Fitting a nanobody to a cystatin-B-like protein

The nanobody covers a stretch of beta sheet on the cystatin-B-like protein of Boleophthalmus pectinirostris, along with nearby loops and part of a helix. Aromatic side chains lie among charged and polar ones on this surface. All structures and binding changes here come from a computer model's predictions, not from measurement.

Target sequence: MGASVTTPHEITPLQFADEEVKTMCYSVKGQVEQKTGQKYDTFEAKSFKTQDLDHGTSYFITVQVGANEHVDMYVIKELSGQLIVQGVQEFKEPQS

Starting nanobody: QVQLVESGGGLVQAGDSLRLSCAASGRTSSNYNYGWFRQALGKEREFVAVITGFLGRTYYTDSVKGRFTISRDNAKNTVYLQMNSLKPEDTAVYYCARDNFYVFTKPGDESSYDYWGQGTQVTVSS

Co-folded model of the target and the binder:
């Protein structure tokens, strides 16, 4: 796989959040709140997938924000260790 | 620039199956959500199904649960809608849509989608 310069790495199977991912999740809570315009009383990582990048690691994290409410967030952990939230998706069951 | 092209529509009979395809070109990523929406003549466009890019979550409007299945093939940058047990009420123009993941999005909400295909007609006769 190293010979293909532009081929993305596979995303890992779904994993339950461990203490490292939970800590990472909480550390970016402010970035998420800024993007969504909401304050979250509950903000707990439940599960995640990763994808290796040339310049770091992508984390796709499911975060519980309420009893039947979650957000999925895409976080890049750069080689420096810096965490940047790239996107946040709110999922509620459609009502229409 | 992103382009979405639907295909696979047609005229079928009630009870038949049909598979729609949505080919995406331009900047693509496994992170984007893709949705199917439909608009029957004289009605507002409505949500049908979504598959998320992150975790592959799927959501369906109640009237199609158990009959329709959304899926994606990331290698081909294509999203599918398998429609089984079709009913005359499923008659509509079906639209594929993609959200702009790099901001806050609500995948089941039409307003979250910035890119839309031109649609493919599905007609189900009784």
């Amino acid at each position: 796989m190293g010979a293909s310069v532009t081929t993305p790495h596979e995303i890992t199977p779904l994993q339950f959040a461990d203490e490292e991912v939970k800590t990472m999740c909480y550390s970016v809570k402010g970035q998420v709140e800024q993007k969504t315009g909401q304050k979250y009383d509950t903000f707990e990582a439940k599960s995640f997938k990763t994808q290796d990048l040339d310049h770091g690691t992508s984390y796709f994290i499911t975060v519980q924000v309420g009893a039947n409410e979650h957000v999925d967030m895409y976080v890049i952990k750069e080689l420096s260790g810096q965490l940047i939230v790239q996107g946040v998706q709110e999922f509620k069951e459609p009502q229409s | 620039q992103v382009q979405l092209v639907e295909s696979g529509g047609g005229l079928v009979q009630a009870g038949d199956s049909l598979r729609l395809s949505c080919a995406a070109s331009g900047r693509t990523s496994s992170n984007y959500n893709y949705g199917w929406f439909r608009q029957a003549l004289g009605k507002e466009r409505e949500f049908v199904a979504v598959i998320t890019g992150f975790l592959g979550r799927t959501y369906y409007t109640d009237s199609v649960k158990g009959r329709f299945t959304i899926s994606r093939d990331n290698a081909k940058n294509t999203v599918y809608l398998q429609m089984n047990s079709l009913k005359p009420e499923d008659t509509a123009v079906y639209y594929c849509a993609r959200d702009n993941f790099y901001v806050f999005t609500k995948p089941g909400d039409e307003s979250s989608y910035d890119y839309w295909g031109q649609g493919t007609q599905v007609t189900v006769s009784s």

Numbering runs sequentially along each chain, not by an antibody scheme. The binder's CDR2 loop lies over target Phe60, Asp72 and Phe91, while CDR3 follows the target strand from Val88 to Glu90. Each trial mutates the template, meaning the best design so far. Residues are the binder's unless marked as the target's.

Trial 1. Does a variant with Arg57 to Tyr, Tyr59 to Ser and Tyr102 to Arg lose or gain predicted affinity?

Prediction: It loses affinity. In the template, Arg57 forms a salt bridge with target Asp72 and a hydrogen bond with target Thr62, Tyr59 rests on target Phe91 and Pro94, and Tyr102 is peripheral. The variant cannot be placed reliably, so damage to those CDR2 contacts is only a possible cause.

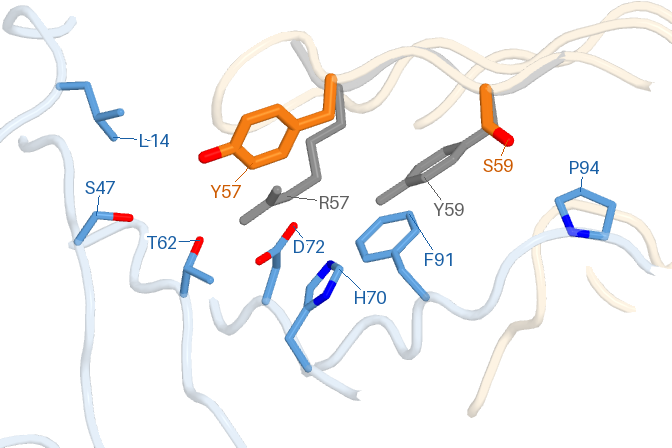
Arg57 to Tyr and Tyr59 to Ser are overlaid on the template's pose, with old side chains gray, new ones orange and target residues, including Asp72 and Phe91, blue. In every panel, a dashed line is a polar contact in that particular model; the text goes by what most predictions agree on, which may be fewer bonds.

Trial 2. With Asn33 to Leu, Phe54 to Tyr and Thr105 to Tyr, is the nanobody expected to bind less or more avidly?

Prediction: Less avidly. Leucine cannot reproduce Asn33's side-chain hydrogen bonding to target Gln89, and position 54 gains a hydroxyl beside target Phe60 and Tyr74. Position 105, whose backbone pairs with target Val88 and Glu90, becomes bulkier. Any of these might hurt, but the new contacts are uncertain.

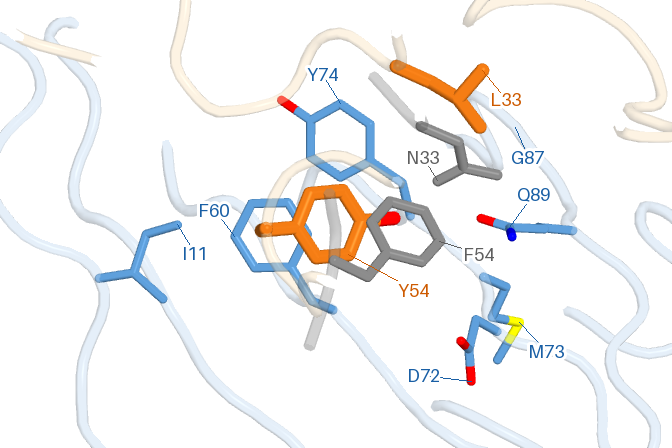
Phe54 to Tyr and Asn33 to Leu, with target Phe60, Tyr74 and Gln89.

Trial 3. True or false: Thr52 to Asn, Phe101 to Ile and Lys106 to Asn together change predicted binding very little.

Prediction: False; binding deteriorates. Thr52 originally touches target Phe91, Phe101 meets target Tyr74 and Gln89, and Lys106 lies against target Glu90. Losing an aromatic ring beside the tyrosine may matter, though no dependable structure confirms it.

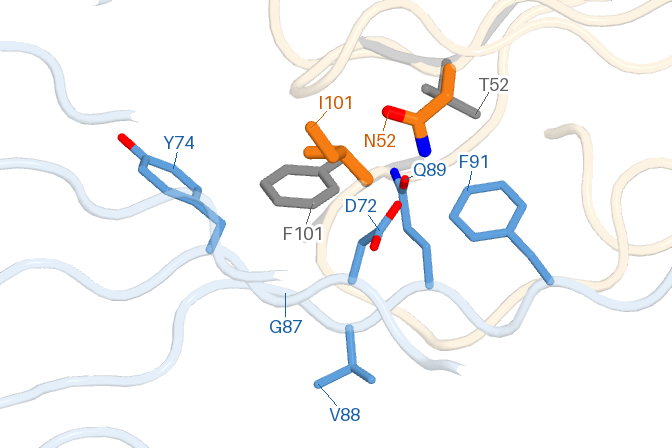
Phe101 to Ile and Thr52 to Asn, overlaid on the template's pose, with target Tyr74 and Phe91.

Trial 4. Would Asn31 to Ser, Arg57 to Asn and Phe104 to Val tighten or loosen the modelled grip?

Prediction: Loosen it. Each side chain shrinks: Asn31 at target Phe60, Arg57 at target Asp72, and Phe104 among target Thr36, Val88 and Glu90. The variant's placement is unclear, and the blame cannot be divided.

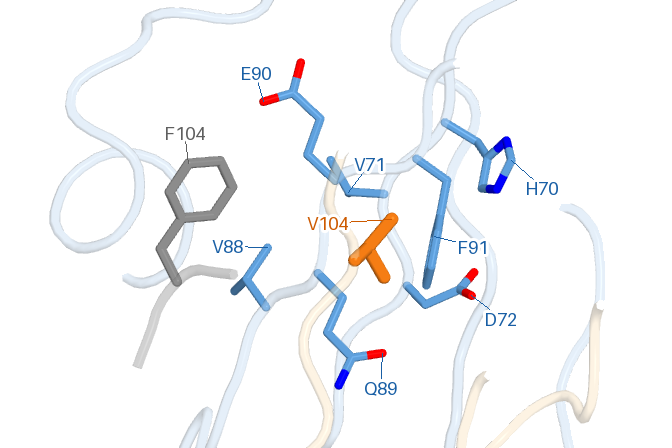
Phe104 to Val, overlaid on the template's pose, with target Val88 and Glu90.

Trial 5. How do Tyr59 to Leu and Tyr102 to Leu alter the computed interaction?

Prediction: They leave its strength about the same. Leu59 keeps target Phe91 but gives up target Pro94. The backbones of Leu102 and Phe104 gain hydrogen bonds to target Val88, while Phe104 trades its former packing for target Gln89. Gains and losses may cancel, and the template stays.

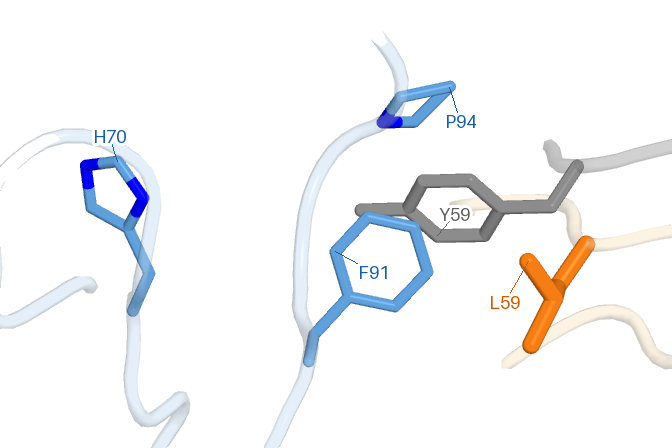
Tyr59 to Leu, with target His70, Phe91 and Pro94.

Trial 6. What verdict would you give Phe104 to Val, Thr105 to Val and Lys106 to Arg?

Prediction: Neutral; computed binding is about flat. Val104 still reaches target Thr36 and Glu90, but Val105 loses the backbone pairing and Arg106 only grazes the target. The contacts do not explain why this costs so little. These mutations are not kept.

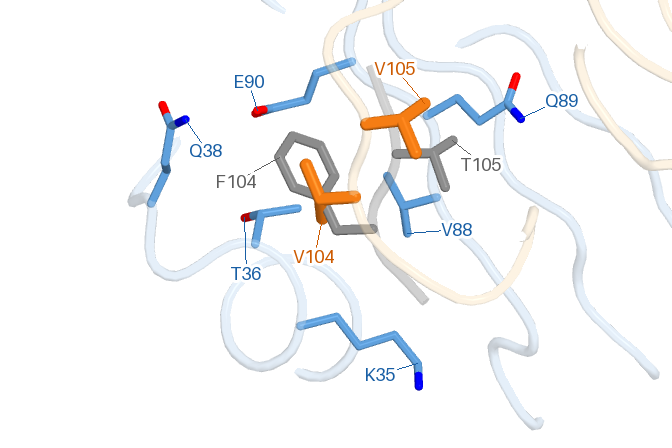
Phe104 to Val and Thr105 to Val, with target Thr36, Val88 and Glu90.

Trial 7. Is predicted affinity lost or gained with Phe54 to Trp and Arg57 to Trp?

Prediction: It is lost. Phe54 sits among target Phe60, Tyr74 and Gln89, where a larger ring may crowd, and Trp57 has no charge to offer target Asp72. Without a trustworthy model of the complex, both explanations remain tentative.

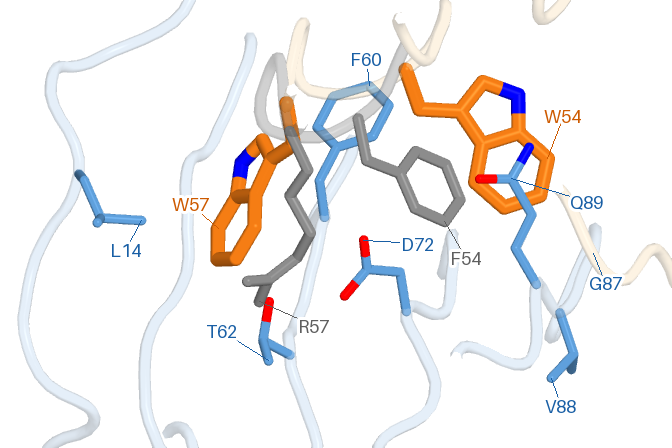
Phe54 to Trp and Arg57 to Trp, with target Phe60, Thr62 and Asp72.

Trial 8. Should we expect less or more avid binding from Thr105 to Ser and Pro107 to Arg?

Prediction: Less avid binding. Serine favors an extended strand less than threonine does, which could loosen the pairing with target Val88 and Glu90. Arginine replaces a compact ring against target Phe91 with a long, charged chain. Where either new residue settles is unresolved.

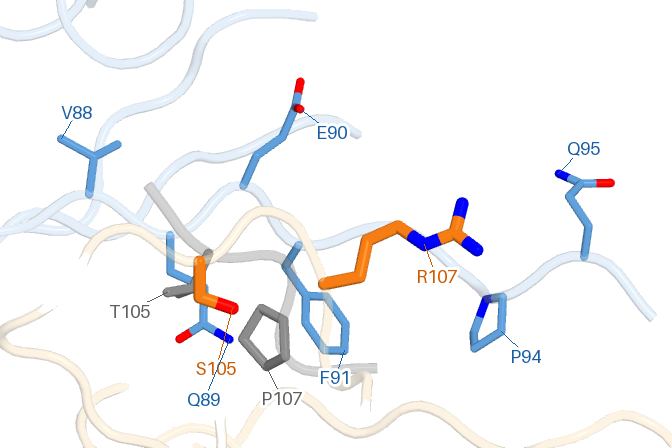
Thr105 to Ser and Pro107 to Arg, with target Val88, Glu90 and Phe91.

Trial 9. True or false: Phe104 to Tyr with Pro107 to Leu makes little difference to predicted binding.

Prediction: False; binding improves greatly, and this variant becomes the template. Tyr104 preserves the ring's packing, reaches target Lys35, and adds hydrogen bonds to target Gln38 and Glu90. Leu107 spreads across target Gln89, Glu90 and Phe91 and bonds to the backbone of target Glu90.

Tyrosine's hydroxyl plausibly suits this polar rim, while leucine has the backbone NH that proline lacks, though their shares cannot be separated. Elsewhere, Val103 pairs with target Val88, framework Phe47 meets target Phe91, and Asn33 loses its bond to target Gln89.

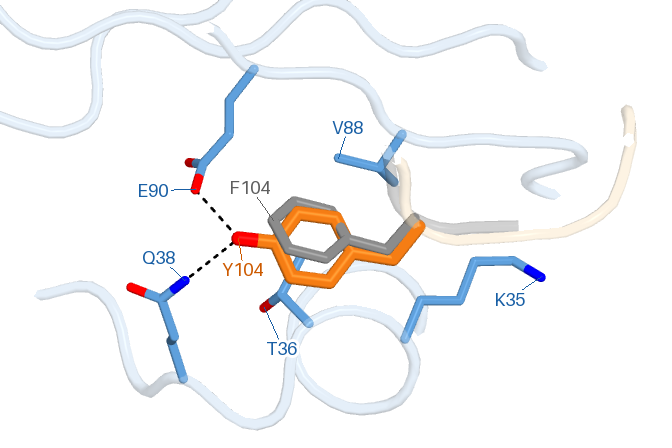
Phe104 to Tyr, with target Lys35, Thr36, Gln38, Val88 and Glu90.

Trial 10. Would Tyr59 to Lys, Val103 to Ile and Leu107 to Ile tighten or loosen the predicted hold?

Prediction: Loosen it sharply. Tyr59 and Leu107 lean on target Phe91 in the template, and Val103 pairs with target Val88. A charge in place of a ring, or altered bulk along the paired strand, might spoil that fit, but no reliable arrangement emerges.

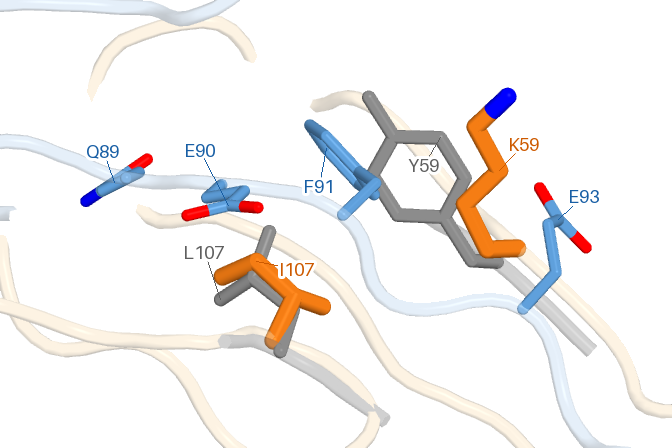
Leu107 to Ile and Tyr59 to Lys, with target Gln89, Glu90 and Phe91.

Trial 11. What do Leu55 to Ile and Leu107 to Pro do to the modelled interaction?

Prediction: It is greatly diminished. Leu55 nestles among target Lys49, Phe60 and Asp72, where isoleucine's earlier branch may fit poorly. Restoring Pro107 removes the backbone NH that probably bonds to target Glu90. The variant's geometry is too uncertain to test either idea.

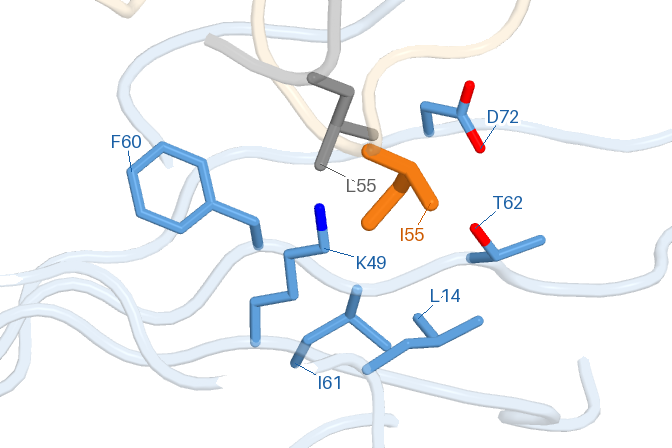
Leu55 to Ile, with target Lys49, Phe60 and Asp72.

Trial 12. How would you judge Leu55 to Glu with Tyr104 to Phe?

Prediction: Unfavorable; computed binding falls steeply. The binder shifts, and Glu55 leaves leucine's site for target Leu14, Ser47 and Thr62, perhaps repelled by target Asp72. Phe104, lacking the hydroxyl, loses the hydrogen bonds to target Gln38 and Glu90 and moves toward target Val85 and Gln86.

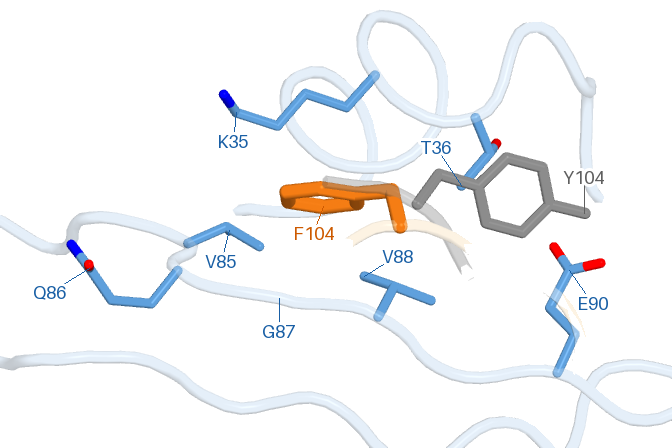
Tyr104 to Phe, with target Lys35, Gln86, Val88 and Glu90.

Trial 13. Does the nanobody lose or gain predicted affinity with Leu55 to Gln, Leu107 to Phe and Gly108 to Met?

Prediction: It loses a great deal. Position 55 turns polar beside target Phe60, while positions 107 and 108 grow near target Phe91. Poorer nonpolar packing and crowding are plausible, although the model cannot place this variant with any certainty.

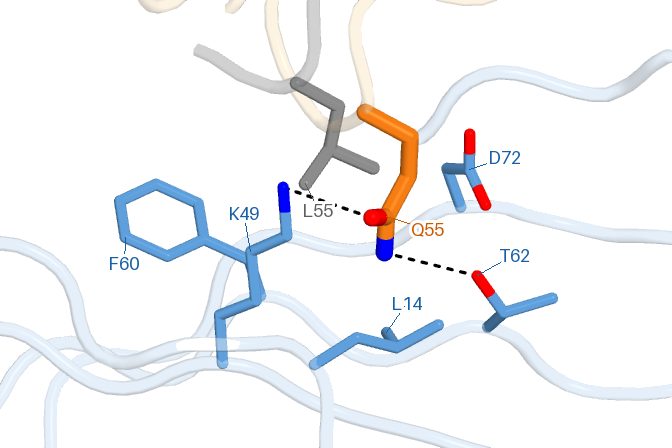
Leu55 to Gln, with target Lys49, Phe60 and Asp72.

Trial 14. Is a variant with Phe54 to Ile, Gly56 to Glu and Arg57 to Asn expected to bind less or more avidly?

Prediction: More avidly, and it becomes the template. Ile54 retains packing with target Ile11 and Phe60, leaves target Gln51, and gains a hydrogen bond from its backbone to target Lys49. Asn57 still bonds to target Thr62 and replaces the salt bridge to target Asp72 with a hydrogen bond. Glu56 makes no lasting contact.

Thr52 now bonds to target Asp72 and Leu55 reaches target Ile61, suggesting that smaller side chains let CDR2 settle closer. Asn57 also appears in the losing trial 4, so its value may depend on its companions.

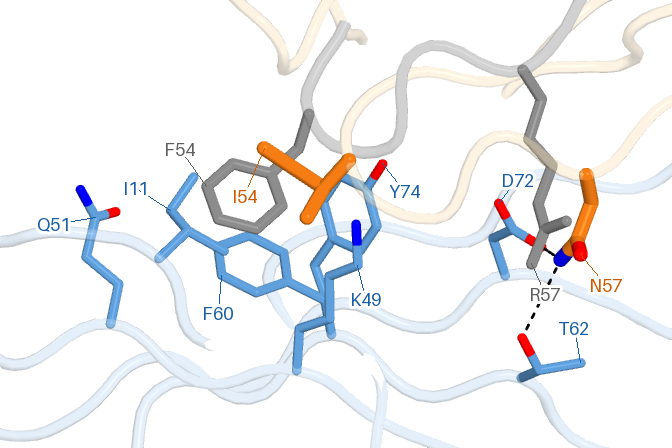
Phe54 to Ile and Arg57 to Asn, with target Lys49, Phe60, Thr62 and Asp72.

Trial 15. True or false: Asn100 to Lys, Thr105 to Val and Gly108 to Ser hardly change predicted binding.

Prediction: False; binding deteriorates. Position 100 has no stable target contact before or after. Val105 keeps the backbone pairing and adds packing with target Gln89, while Ser108 touches target Phe91 and Pro94 and bonds to the backbone of target Lys92. Phe101 loses target Tyr74, which may outweigh these gains.

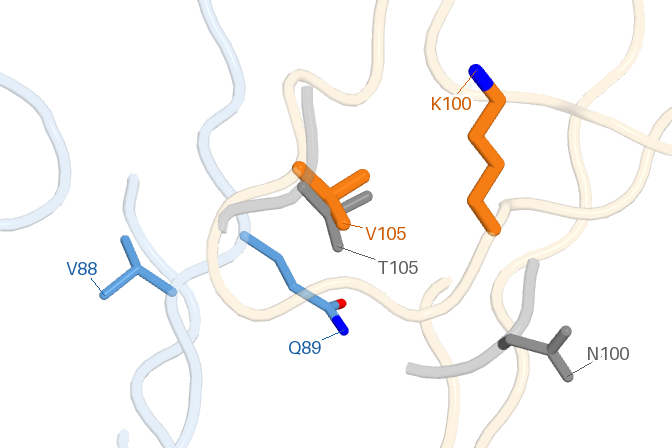
Thr105 to Val and Asn100 to Lys, with target Val88 and Gln89.

Trial 16. Would Phe101 to Pro and Thr105 to Val tighten or loosen the computed grip?

Prediction: Loosen it. Pro101 gains a backbone hydrogen bond to target Gln89 but gives up target Tyr74, and Val103 slips off target Lys35. Val105 behaves as in trial 15. Both trials share the valine and the lost aromatic contact, so either could be responsible.

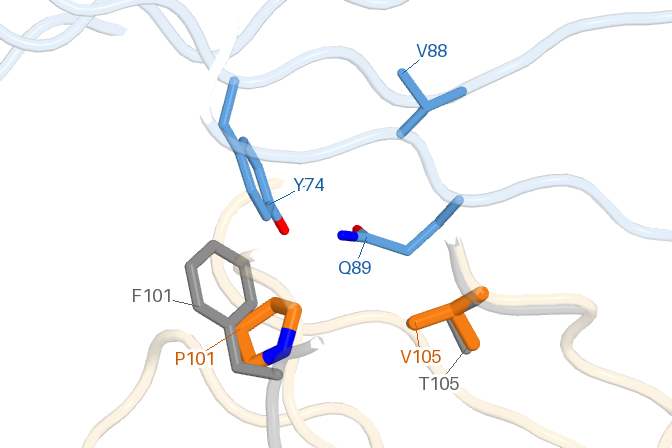
Thr105 to Val and Phe101 to Pro, with target Tyr74, Val88 and Gln89.

Trial 17. How is the predicted interaction altered by Asn33 to Asp, Val103 to Pro and Thr105 to Val?

Prediction: It is much diminished. Asp33 gains a hydrogen bond to target Gln89, and the backbone pairing at 103 and 105 survives. However, Pro103 lacks valine's contact with target Lys35, and Thr52 disengages from target Asp72. These losses may contribute, but do not clearly explain so large a drop.

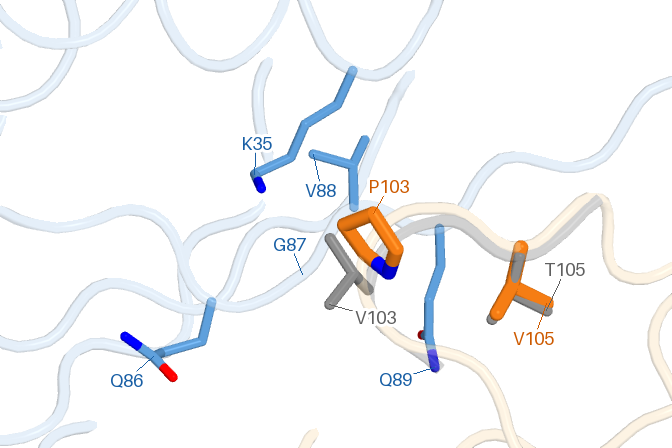
Thr105 to Val and Val103 to Pro, with target Lys35, Val88 and Gln89.

Trial 18. What is your verdict on Asn33 to Asp with Lys106 to Arg?

Prediction: Unfavorable; modelled binding goes down. Where the old residues only brush the surface, Asp33 bonds to target Gln89 and Arg106 rests against target Glu90. Yet Thr52 again loses packing with target Asp72, hinting that Asp33 disturbs CDR2.

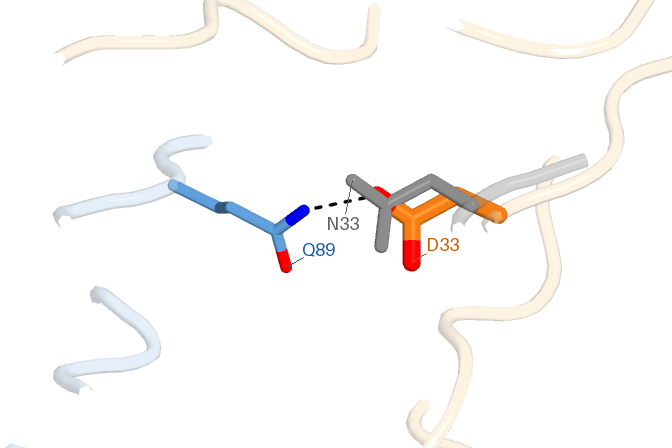
Asn33 to Asp, with target Gln89.

Trial 19. Do Asn33 to Asp, Lys106 to Arg and Gly108 to Ser bring a loss or gain of predicted affinity?

Prediction: A loss. Asp33 bonds to target Gln89, Arg106 only skims target Glu90, and Ser108 repeats its contacts from trial 15. Thr52's packing with target Asp72 is lost once more. Adding serine to the previous pair of mutations is not enough to match the template.

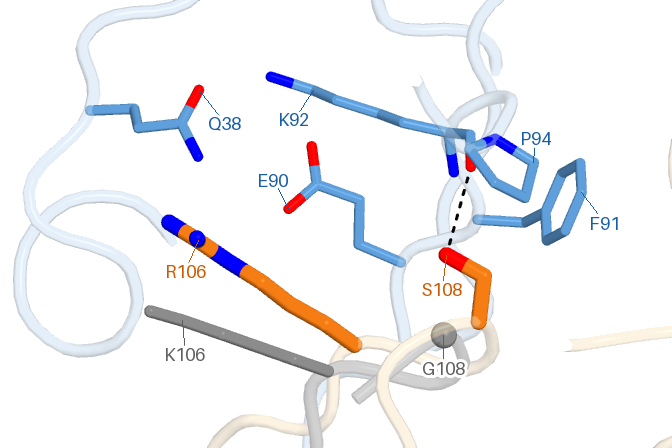
Gly108 to Ser and Lys106 to Arg, with target Glu90, Phe91, Lys92 and Pro94.

The best design comes from trial 14 and is predicted to bind far better than the start, with a confidently modelled interface. It carries Phe54 to Ile, Gly56 to Glu, Arg57 to Asn, Phe104 to Tyr and Pro107 to Leu.

Final nanobody: QVQLVESGGGLVQAGDSLRLSCAASGRTSSNYNYGWFRQALGKEREFVAVITGILENTYYTDSVKGRFTISRDNAKNTVYLQMNSLKPEDTAVYYCARDNFYVYTKLGDESSYDYWGQGTQVTVSS

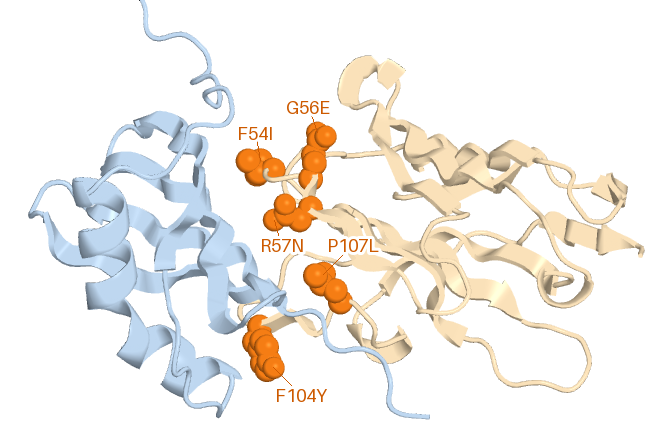
The whole final complex, with the target pale blue, the binder pale orange and side chains that differ from the start as orange spheres.

In CDR3, the predictions favor backbone pairing with target Val88 and Glu90 through positions 103, 105 and 107. They prefer a hydroxyl-bearing ring at 104, between target Thr36 and Glu90, together with leucine at 107, which joins Phe47 and Tyr59 around target Phe91. Phe101 supplies an aromatic partner for target Tyr74.

In CDR2, they favor aliphatic Ile54 and Leu55 over target Phe60, with small polar Thr52 and Asn57 bonding to target Asp72. Because the mutations come in groups, these preferences describe combinations.

The predictions discourage combinations that replace Leu55 or Leu107, put tryptophans at 54 and 57, or introduce Asp33. Extra contacts elsewhere do not appear to pay when Phe101 leaves target Tyr74 or Thr52 loosens from target Asp72.